Side-chain replacements in a nanobody against a MerR-type domain

The target was an HTH MerR-type domain-containing protein from an Omnitrophica bacterium, possibly just one domain of it: MQKGNLLTSQEIVRKFRITYQTLCHYTNIGLLNVTRKESNKRFYNERDIARRLKKIRQLREKDYSLKSILNEL

The starting binder was a nanobody (VHH): EVQLVESGGGLVQPGGSLRLSCAASGRITDDYTMGWFRQAPGQEREFVALISWFDGSTDYSDSAKGRFTISRDNAKNTVYLQMNSLKPEDTGVYFCAAANVLSMSEQYWGQGTQVTVSS

Predicted complex (target, then binder):
């Protein structure tokens, strides 16, 4: 498997147009996974985040609660 | 919509303390996360601390851990940042922010309050 890009929280916010607060909240409740943590920085795998955010958006469009979405991931 | 008003900034010596306040207009629902970001001149705005209205959980940057405490008063729709052991590198404009976490992009910013830490 080819190594994916690791993106910082700031890079995720810019690339996927998600607020920092929402990124942190989704991470804290388990919807998103931190791949690597170094001191002040969380790193996310770009492909994993893209896949998860796409699924979260689709389910949110269907009015799924965040708890329900967690069960679907 | 949500309007945010910060207060409590000022000039303080290294090692000192400040308490920032952010009052939100209207009712903040459980779907919001509020927090503080800061910006030094010539730098990007950086995360400091967050508190979730969903479950009261908090998150801190490494630079804030152990020195800063975020809290909330639901009755007043207000978020506080207690800043202790302040250092010159904490100098900057501190912005209150609120985001609806059911939306990936809905967020609101205050105008900012200046914090200056110098001898």
């Amino acid at each position: 498997m080819q190594k994916g890009n690791l993106l910082t929280s700031q890079e995720i916010v810019r690339k996927f147009r998600i607020t920092y607060q929402t990124l942190c909240h989704y991470t804290n409740i388990g919807l998103l996974n931190v791949t690597r943590k170094e001191s002040n920085k969380r790193f996310y795998n770009e492909r994993d985040i893209a896949r998860r955010l796409k699924k979260i958006r689709q389910l949110r469009e269907k009015d799924y609660s965040l708890k329900s979405i967690l069960n679907e991931l | 919509e949500v309007q945010l008003v910060e207060s409590g900034g000022g000039l303080v010596q290294p090692g000192g303390s400040l308490r920032l306040s952010c009052a939100a207009s209207g009712r903040i629902t459980d779907d919001y996360t509020m927090g503080w970001f800061r910006q030094a001149p010539g730098q990007e705005r950086e995360f400091v601390a967050l508190i979730s209205w969903f479950d009261g959980s908090t998150d801190y940057s490494d630079s804030a851990k152990g020195r800063f405490t975020i809290s909330r008063d639901n009755a007043k729709n207000t978020v506080y940042l207690q800043m202790n052991s302040l250092k010159p590198e904490d100098t900057g404009v501190y912005f209150c922010a609120a985001a609806n976490v059911l939306s990936m992009s809905e967020q609101y910013w205050g105008q900012g309050t200046q914090v200056t830490v110098s001898s």

The site was largely helical. In the starting model, the binder's CDR3 lay against target T19, Q21, T22 and H25, with binder M104 reaching among target I18, Y26, L53, I56 and R57. Framework residues F37 and F47, with L50 of CDR2, covered target Y20, while binder D59 formed a salt bridge with target R42.

Residues are numbered sequentially along each chain, not by an antibody scheme. Every structure and every verdict on binding here came from computation rather than experiment. Each round was compared with the working design, the best obtained up to that point.

1. The first replacements were A99→S/S103→Y, both in CDR3. A99 had rested against target T19 and Q21, and S103 had made a backbone hydrogen bond to target T22. The modelled interaction got stronger, and both were kept in the working design. S99 retained the packing and added a hydrogen bond to T19, whereas Y103 only grazed target R60. Binder M104 gained backbone hydrogen bonds to T19 and T22, though two framework hydrogen bonds were lost. The new serine hydroxyl was a plausible contributor, but neither replacement was tested alone.

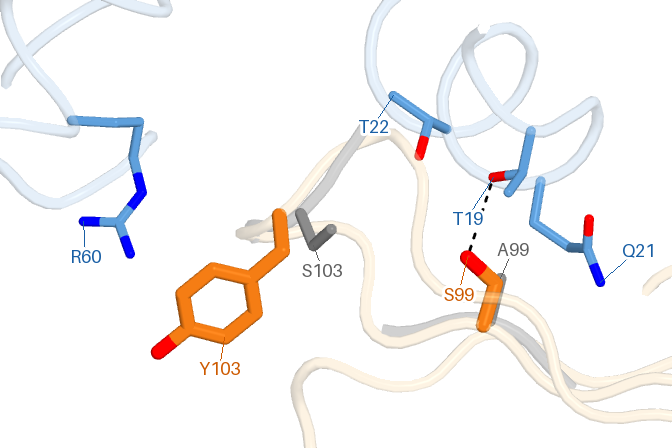
A99→S/S103→Y near target T19, Q21, T22 and R60, with old side chains gray, new ones orange and target residues blue. The close-ups each come from a single predicted structure, whose polar contacts are dashed; only those that persist from model to model count as bonds in the text.

2. S99→P replaced the serine that now hydrogen-bonded to target T19 and lay against Q21. The change was computed to be strongly unfavorable, and no reliable binding arrangement emerged. Proline lacks both a hydroxyl and a backbone NH, and its ring may also have distorted the loop.

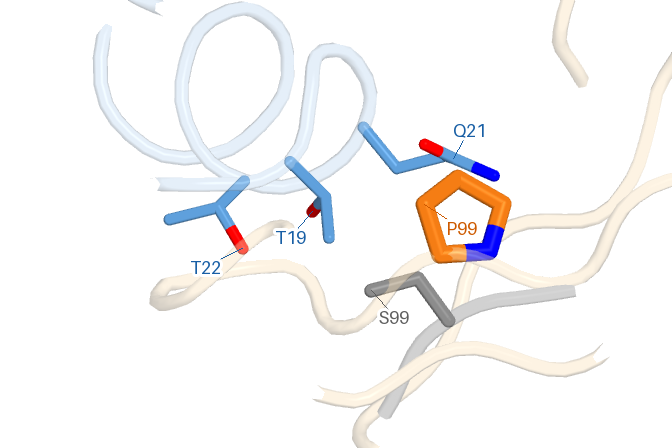
S99→P beside target T19, Q21 and T22.

3. E106→V altered a CDR3 glutamate that only brushed target T19. The modelled interaction became much weaker, leaving the binder's placement uncertain. So marginal a contact did not explain a loss of this size.

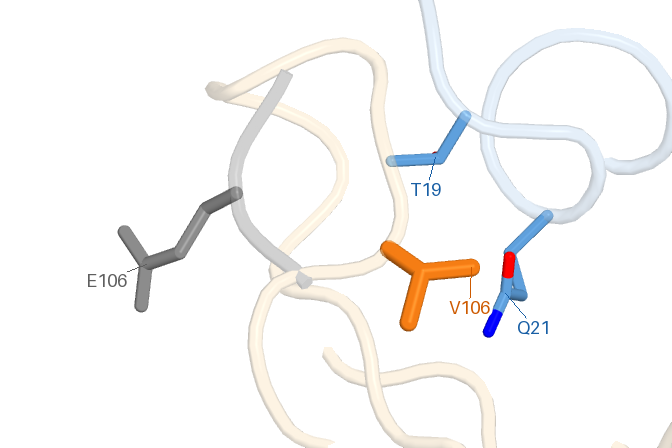
E106→V with target T19 and Q21.

4. In CDR3, L102→F enlarged a leucine that lay against target R60 and L66 and made a backbone hydrogen bond to R60. The modelled interaction weakened. Phenylalanine kept both neighbors and reached target I69, and binder T33 gained contacts, but the bond to R60 disappeared, as did one from binder M104 to target T19. The ring may have found extra surface at the cost of shifting the loop's backbone.

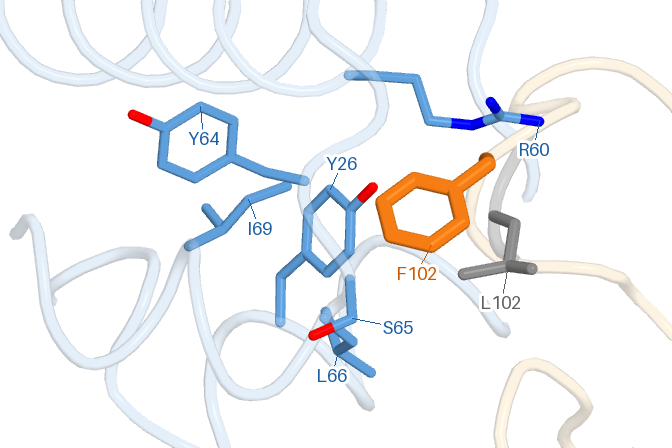
L102→F among target Y26, R60, L66 and I69.

5. V101→S exchanged a CDR3 valine nestled against target Q21, T22, H25 and Y26. This was computed to be highly unfavorable. Serine still touched H25 and Y26 and kept the backbone hydrogen bond to Y26, but lost Q21 and T22, while binder M104 lost a bond to target T19. A small polar side chain probably filled this space less well than valine's two methyl groups.

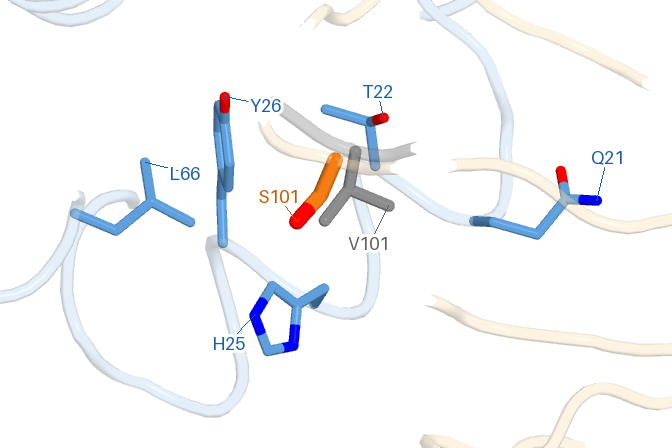
V101→S with target Q21, T22, H25 and Y26.

6. Y103→F/S105→A removed two hydroxyls from CDR3. Y103 had skimmed target R60, and S105 had hydrogen-bonded to the backbone of target R17. Together they made the modelled interaction weaker. F103 had no persistent target contact, and A105 only brushed R17, I18 and T19. Loss of the serine's hydrogen bond was a reasonable explanation, although the two effects could not be separated.

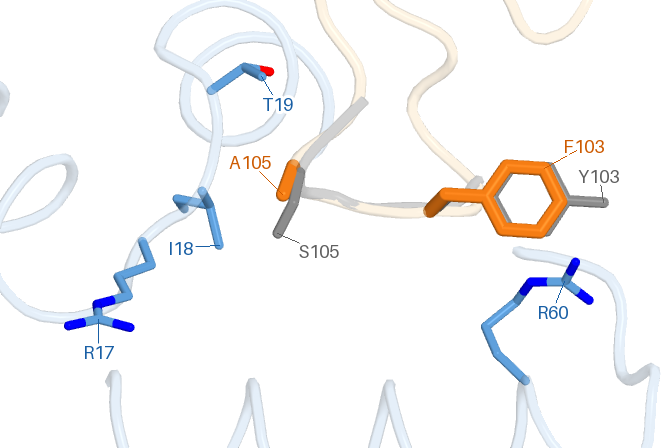
Y103→F/S105→A near target R17, I18, T19 and R60.

7. S99→R put a long, charged side chain where serine had contacted target T19 and Q21. The modelled interaction got far weaker, and the complex could not be predicted with confidence. Arginine probably needed more room than this closely apposed position offered.

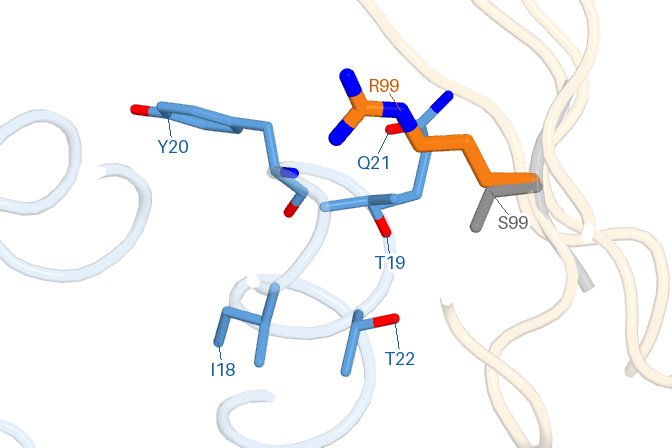
S99→R alongside target residues I18 through T22.

8. In CDR2, S52→D replaced a serine at the fringe of target H25. The replacement was computed to be very unfavorable, with no dependable docking geometry. The old contact gave little explanation, though a carboxylate can be costly if it loses water without finding a partner.

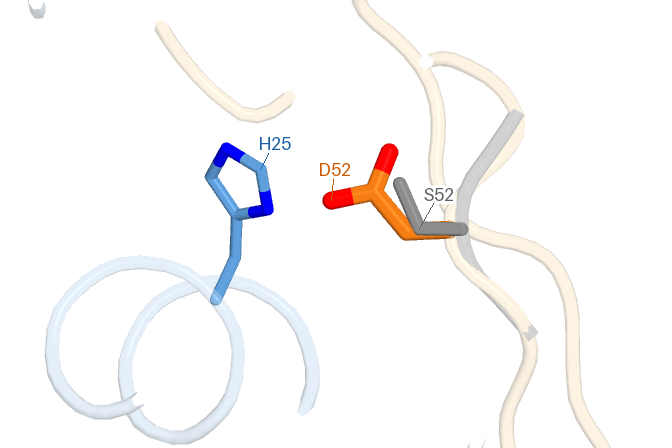
S52→D beside target H25.

9. E106→I returned to the glutamate in glancing contact with target T19. A much weaker modelled interaction followed, without a well-defined complex. Isoleucine and valine are both nonpolar and β-branched, so their shared result suggested that glutamate's charge or backbone preferences helped maintain the shape of CDR3.

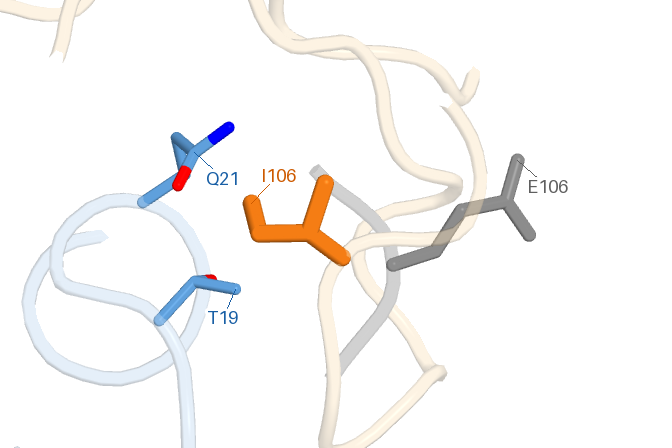
E106→I near target T19 and Q21.

10. S99→V introduced a branched side chain in place of the serine bonded to target T19. It was computed to be strongly unfavorable, and the binder found no convincing position. Alanine had supported a complex without a hydroxyl, so the results with valine, arginine and proline pointed to a restriction on size or shape.

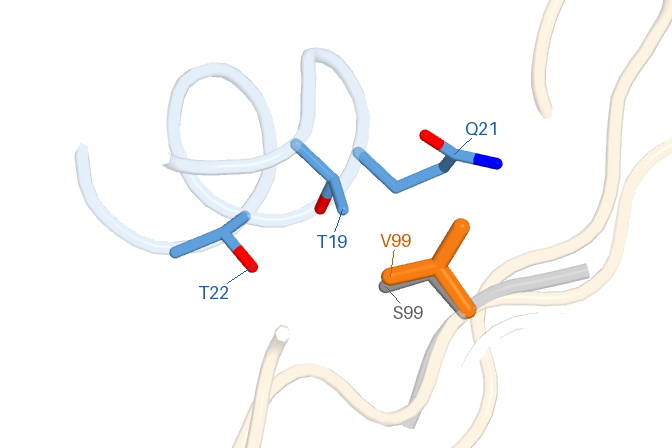
S99→V with target T19, Q21 and T22.

11. M104→N replaced the methionine lodged among target I18, T22, Y26, L53, I56 and R57, whose backbone also bonded to T19 and T22. The modelled interaction weakened greatly, and no trustworthy arrangement remained. Methionine's flexible, nonpolar chain suits such a largely hydrophobic pocket, which a shorter, polar amide would probably leave underfilled.

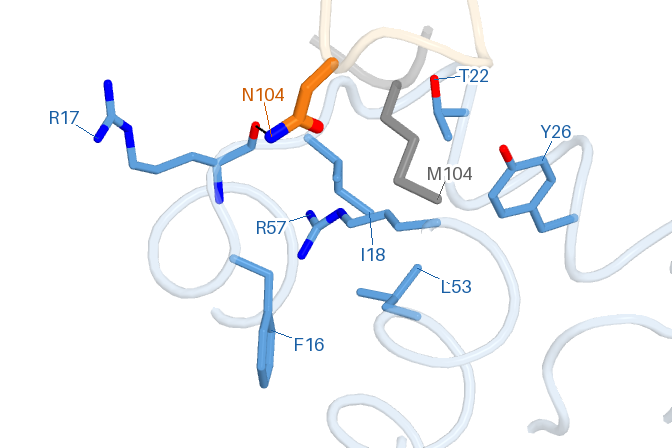
M104→N among target I18, T22, Y26, L53 and R57.

12. S105→Y placed an aromatic ring where serine had hydrogen-bonded to the backbone of target R17. The change was computed to be unfavorable. Tyrosine lay against target R17, I18 and R57 and hydrogen-bonded to R57, but the original bond was gone, along with one from binder M104 to target T19. As in round 4, added contacts apparently did not repay lost bonds involving the backbone.

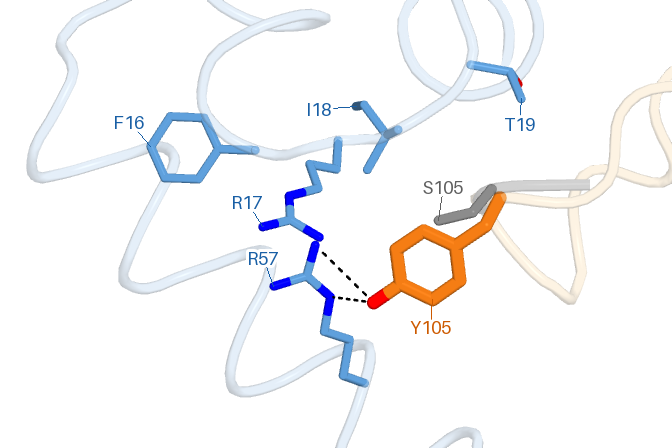
S105→Y near target R17, I18, T19 and R57.

13. V101→Y enlarged the valine that touched target Q21, T22, H25 and Y26. The modelled interaction became weaker. Tyrosine preserved the backbone bond to Y26 and reached target L66, but gave up Q21, and binder F54 lost its contact with H25. Taken with the serine result, this suggested that a compact nonpolar group fitted best.

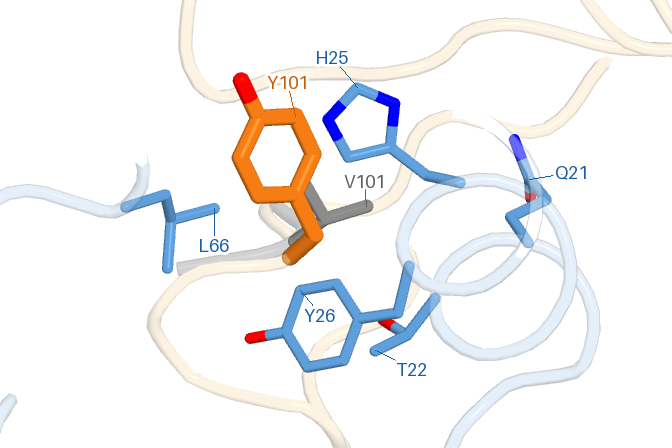
V101→Y among target Q21, T22, H25, Y26 and L66.

14. V101→P changed the same valine, which supplied both packing and a backbone hydrogen bond to target Y26. Proline was computed to be highly unfavorable, and its contacts could not be reliably assigned. Although close to valine in size, it restricts the main chain and cannot donate a hydrogen bond, either of which may have disrupted the fit.

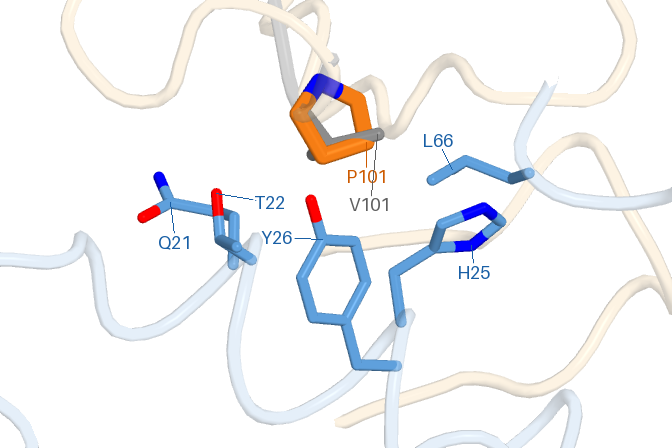
V101→P with target Q21, T22, H25 and Y26.

15. T33→I/Y103→S combined a CDR1 replacement with a return to the original residue at 103. T33 had leaned on target Q21, and Y103 had lightly touched target R60. The modelled interaction got much weaker, with no credible placement of the binder. Isoleucine may have crowded Q21, or tyrosine may have been supporting CDR3; the pair left the cause unresolved.

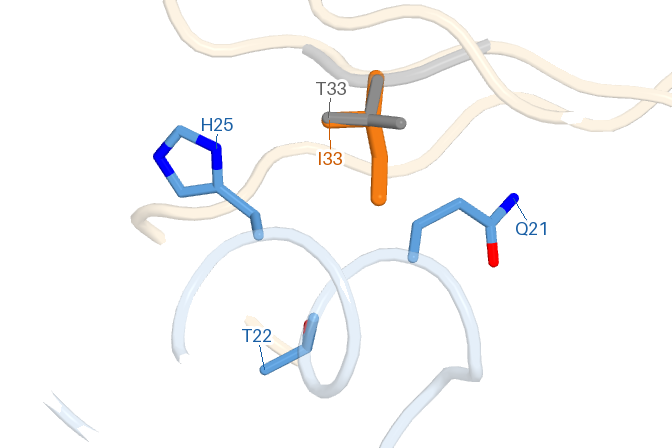
T33→I beside target Q21, T22 and H25.

16. In CDR2, L50→H replaced a leucine resting on target Q21 and C24. This was computed to be favorable, and H50 joined the working design. Histidine touched the same two residues. Elsewhere, binder T33, D59 and K65 gained hydrogen bonds to target Q21, N28 and N40, respectively, while D59 lost its salt bridge to target R42 and CDR3 shed some packing. The local contacts did not explain the gain, which may have come from a small resettling of the interface.

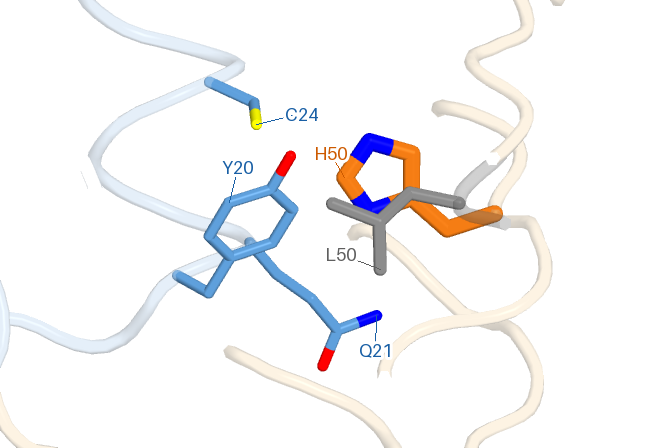
L50→H with target Y20, Q21 and C24.

17. S105→K replaced a serine that, in the new working design, only grazed target R17 and T19. The modelled interaction became far weaker. Lysine lay against R17, bringing two positive charges together. Repulsion probably contributed to the loss, which occurred even though binder D59 regained its salt bridge to target R42.

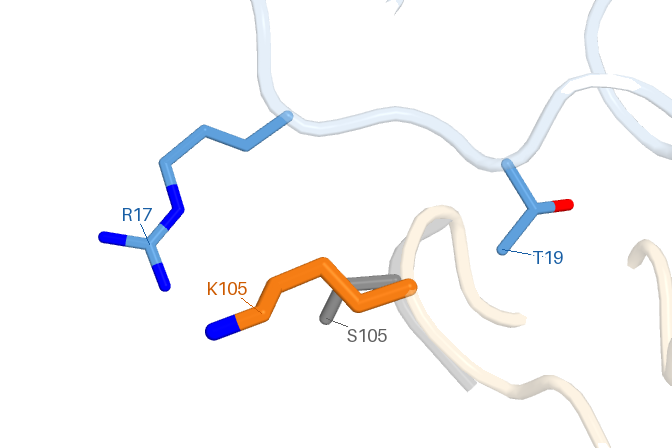
S105→K beside target R17 and T19.

18. S52→D was tried again, now alongside H50, with the serine still in faint contact with target H25. It was computed to be strongly unfavorable, and the binding geometry was again uncertain. The repetition suggested that aspartate suited this position poorly with either residue at 50.

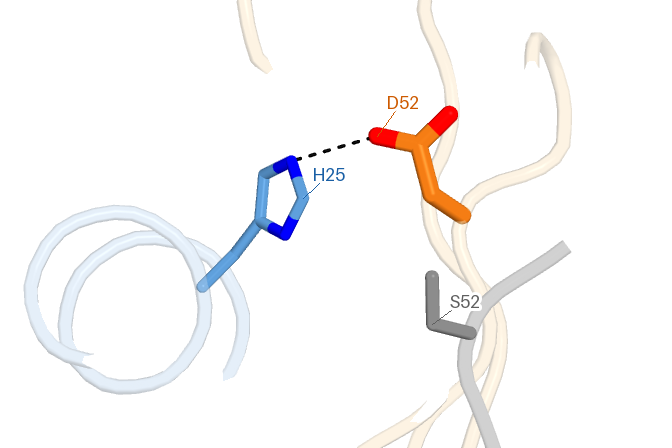
S52→D with target H25.

19. T33→V exchanged a hydroxyl for a methyl group on the CDR1 residue that touched target Q21 and made a backbone hydrogen bond to it. The modelled interaction grew stronger, and V33 was retained. Valine kept both contacts and added packing against target H25, probably because it offered more nonpolar surface in nearly the same shape. The larger isoleucine of round 15 may have exceeded the available space, but it was never tested alone.

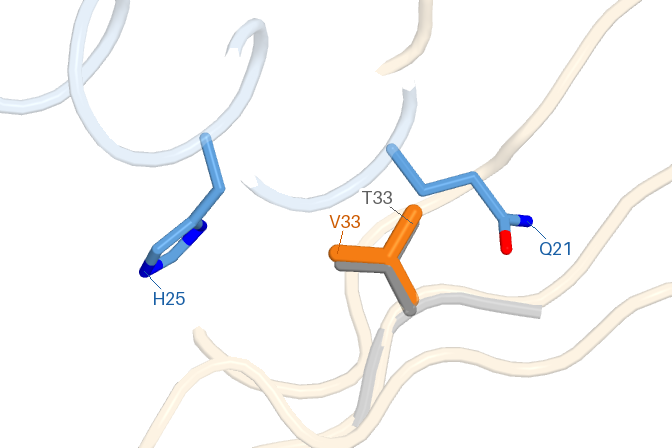
T33→V near target Q21 and H25.

The best design carried T33→V/L50→H/A99→S/S103→Y. Its interface was predicted with confidence, and its modelled interaction was far stronger than that of the starting nanobody.

Its sequence was: EVQLVESGGGLVQPGGSLRLSCAASGRITDDYVMGWFRQAPGQEREFVAHISWFDGSTDYSDSAKGRFTISRDNAKNTVYLQMNSLKPEDTGVYFCAASNVLYMSEQYWGQGTQVTVSS

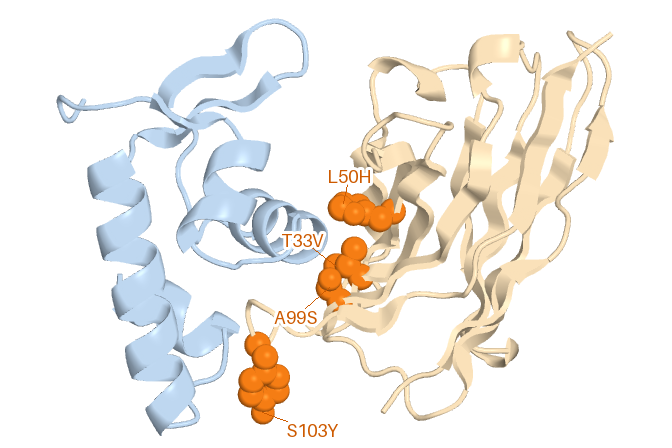
The whole final complex, with the target pale blue, the binder pale orange and side chains that differ from the start as orange spheres.

Against this target, the predictions favor a CDR3 that combines nonpolar packing with backbone hydrogen bonds. Binder M104 fills the pocket around target I18, Y26, L53 and I56, compact V101 meets target T22 and H25, and L102 lies against target R60 and L66. Position 99 is best kept small, with serine bonding to target T19 and Q21. Outside CDR3, the favored binder has valine at 33 and histidine at 50 around target Q21, and retains aromatic F37 and F47 against target Y20.

The predictions also favor keeping binder S52, S105 and E106 despite their sparse contacts; Y103 belongs to the best design, but its own contribution is unknown. They argue against proline at 99 or 101, bulk at 99, short polar side chains at 101 or 104, aromatic rings at 101, 102 or 105, aspartate at 52, branched nonpolar residues at 106, and a positive charge next to target R17.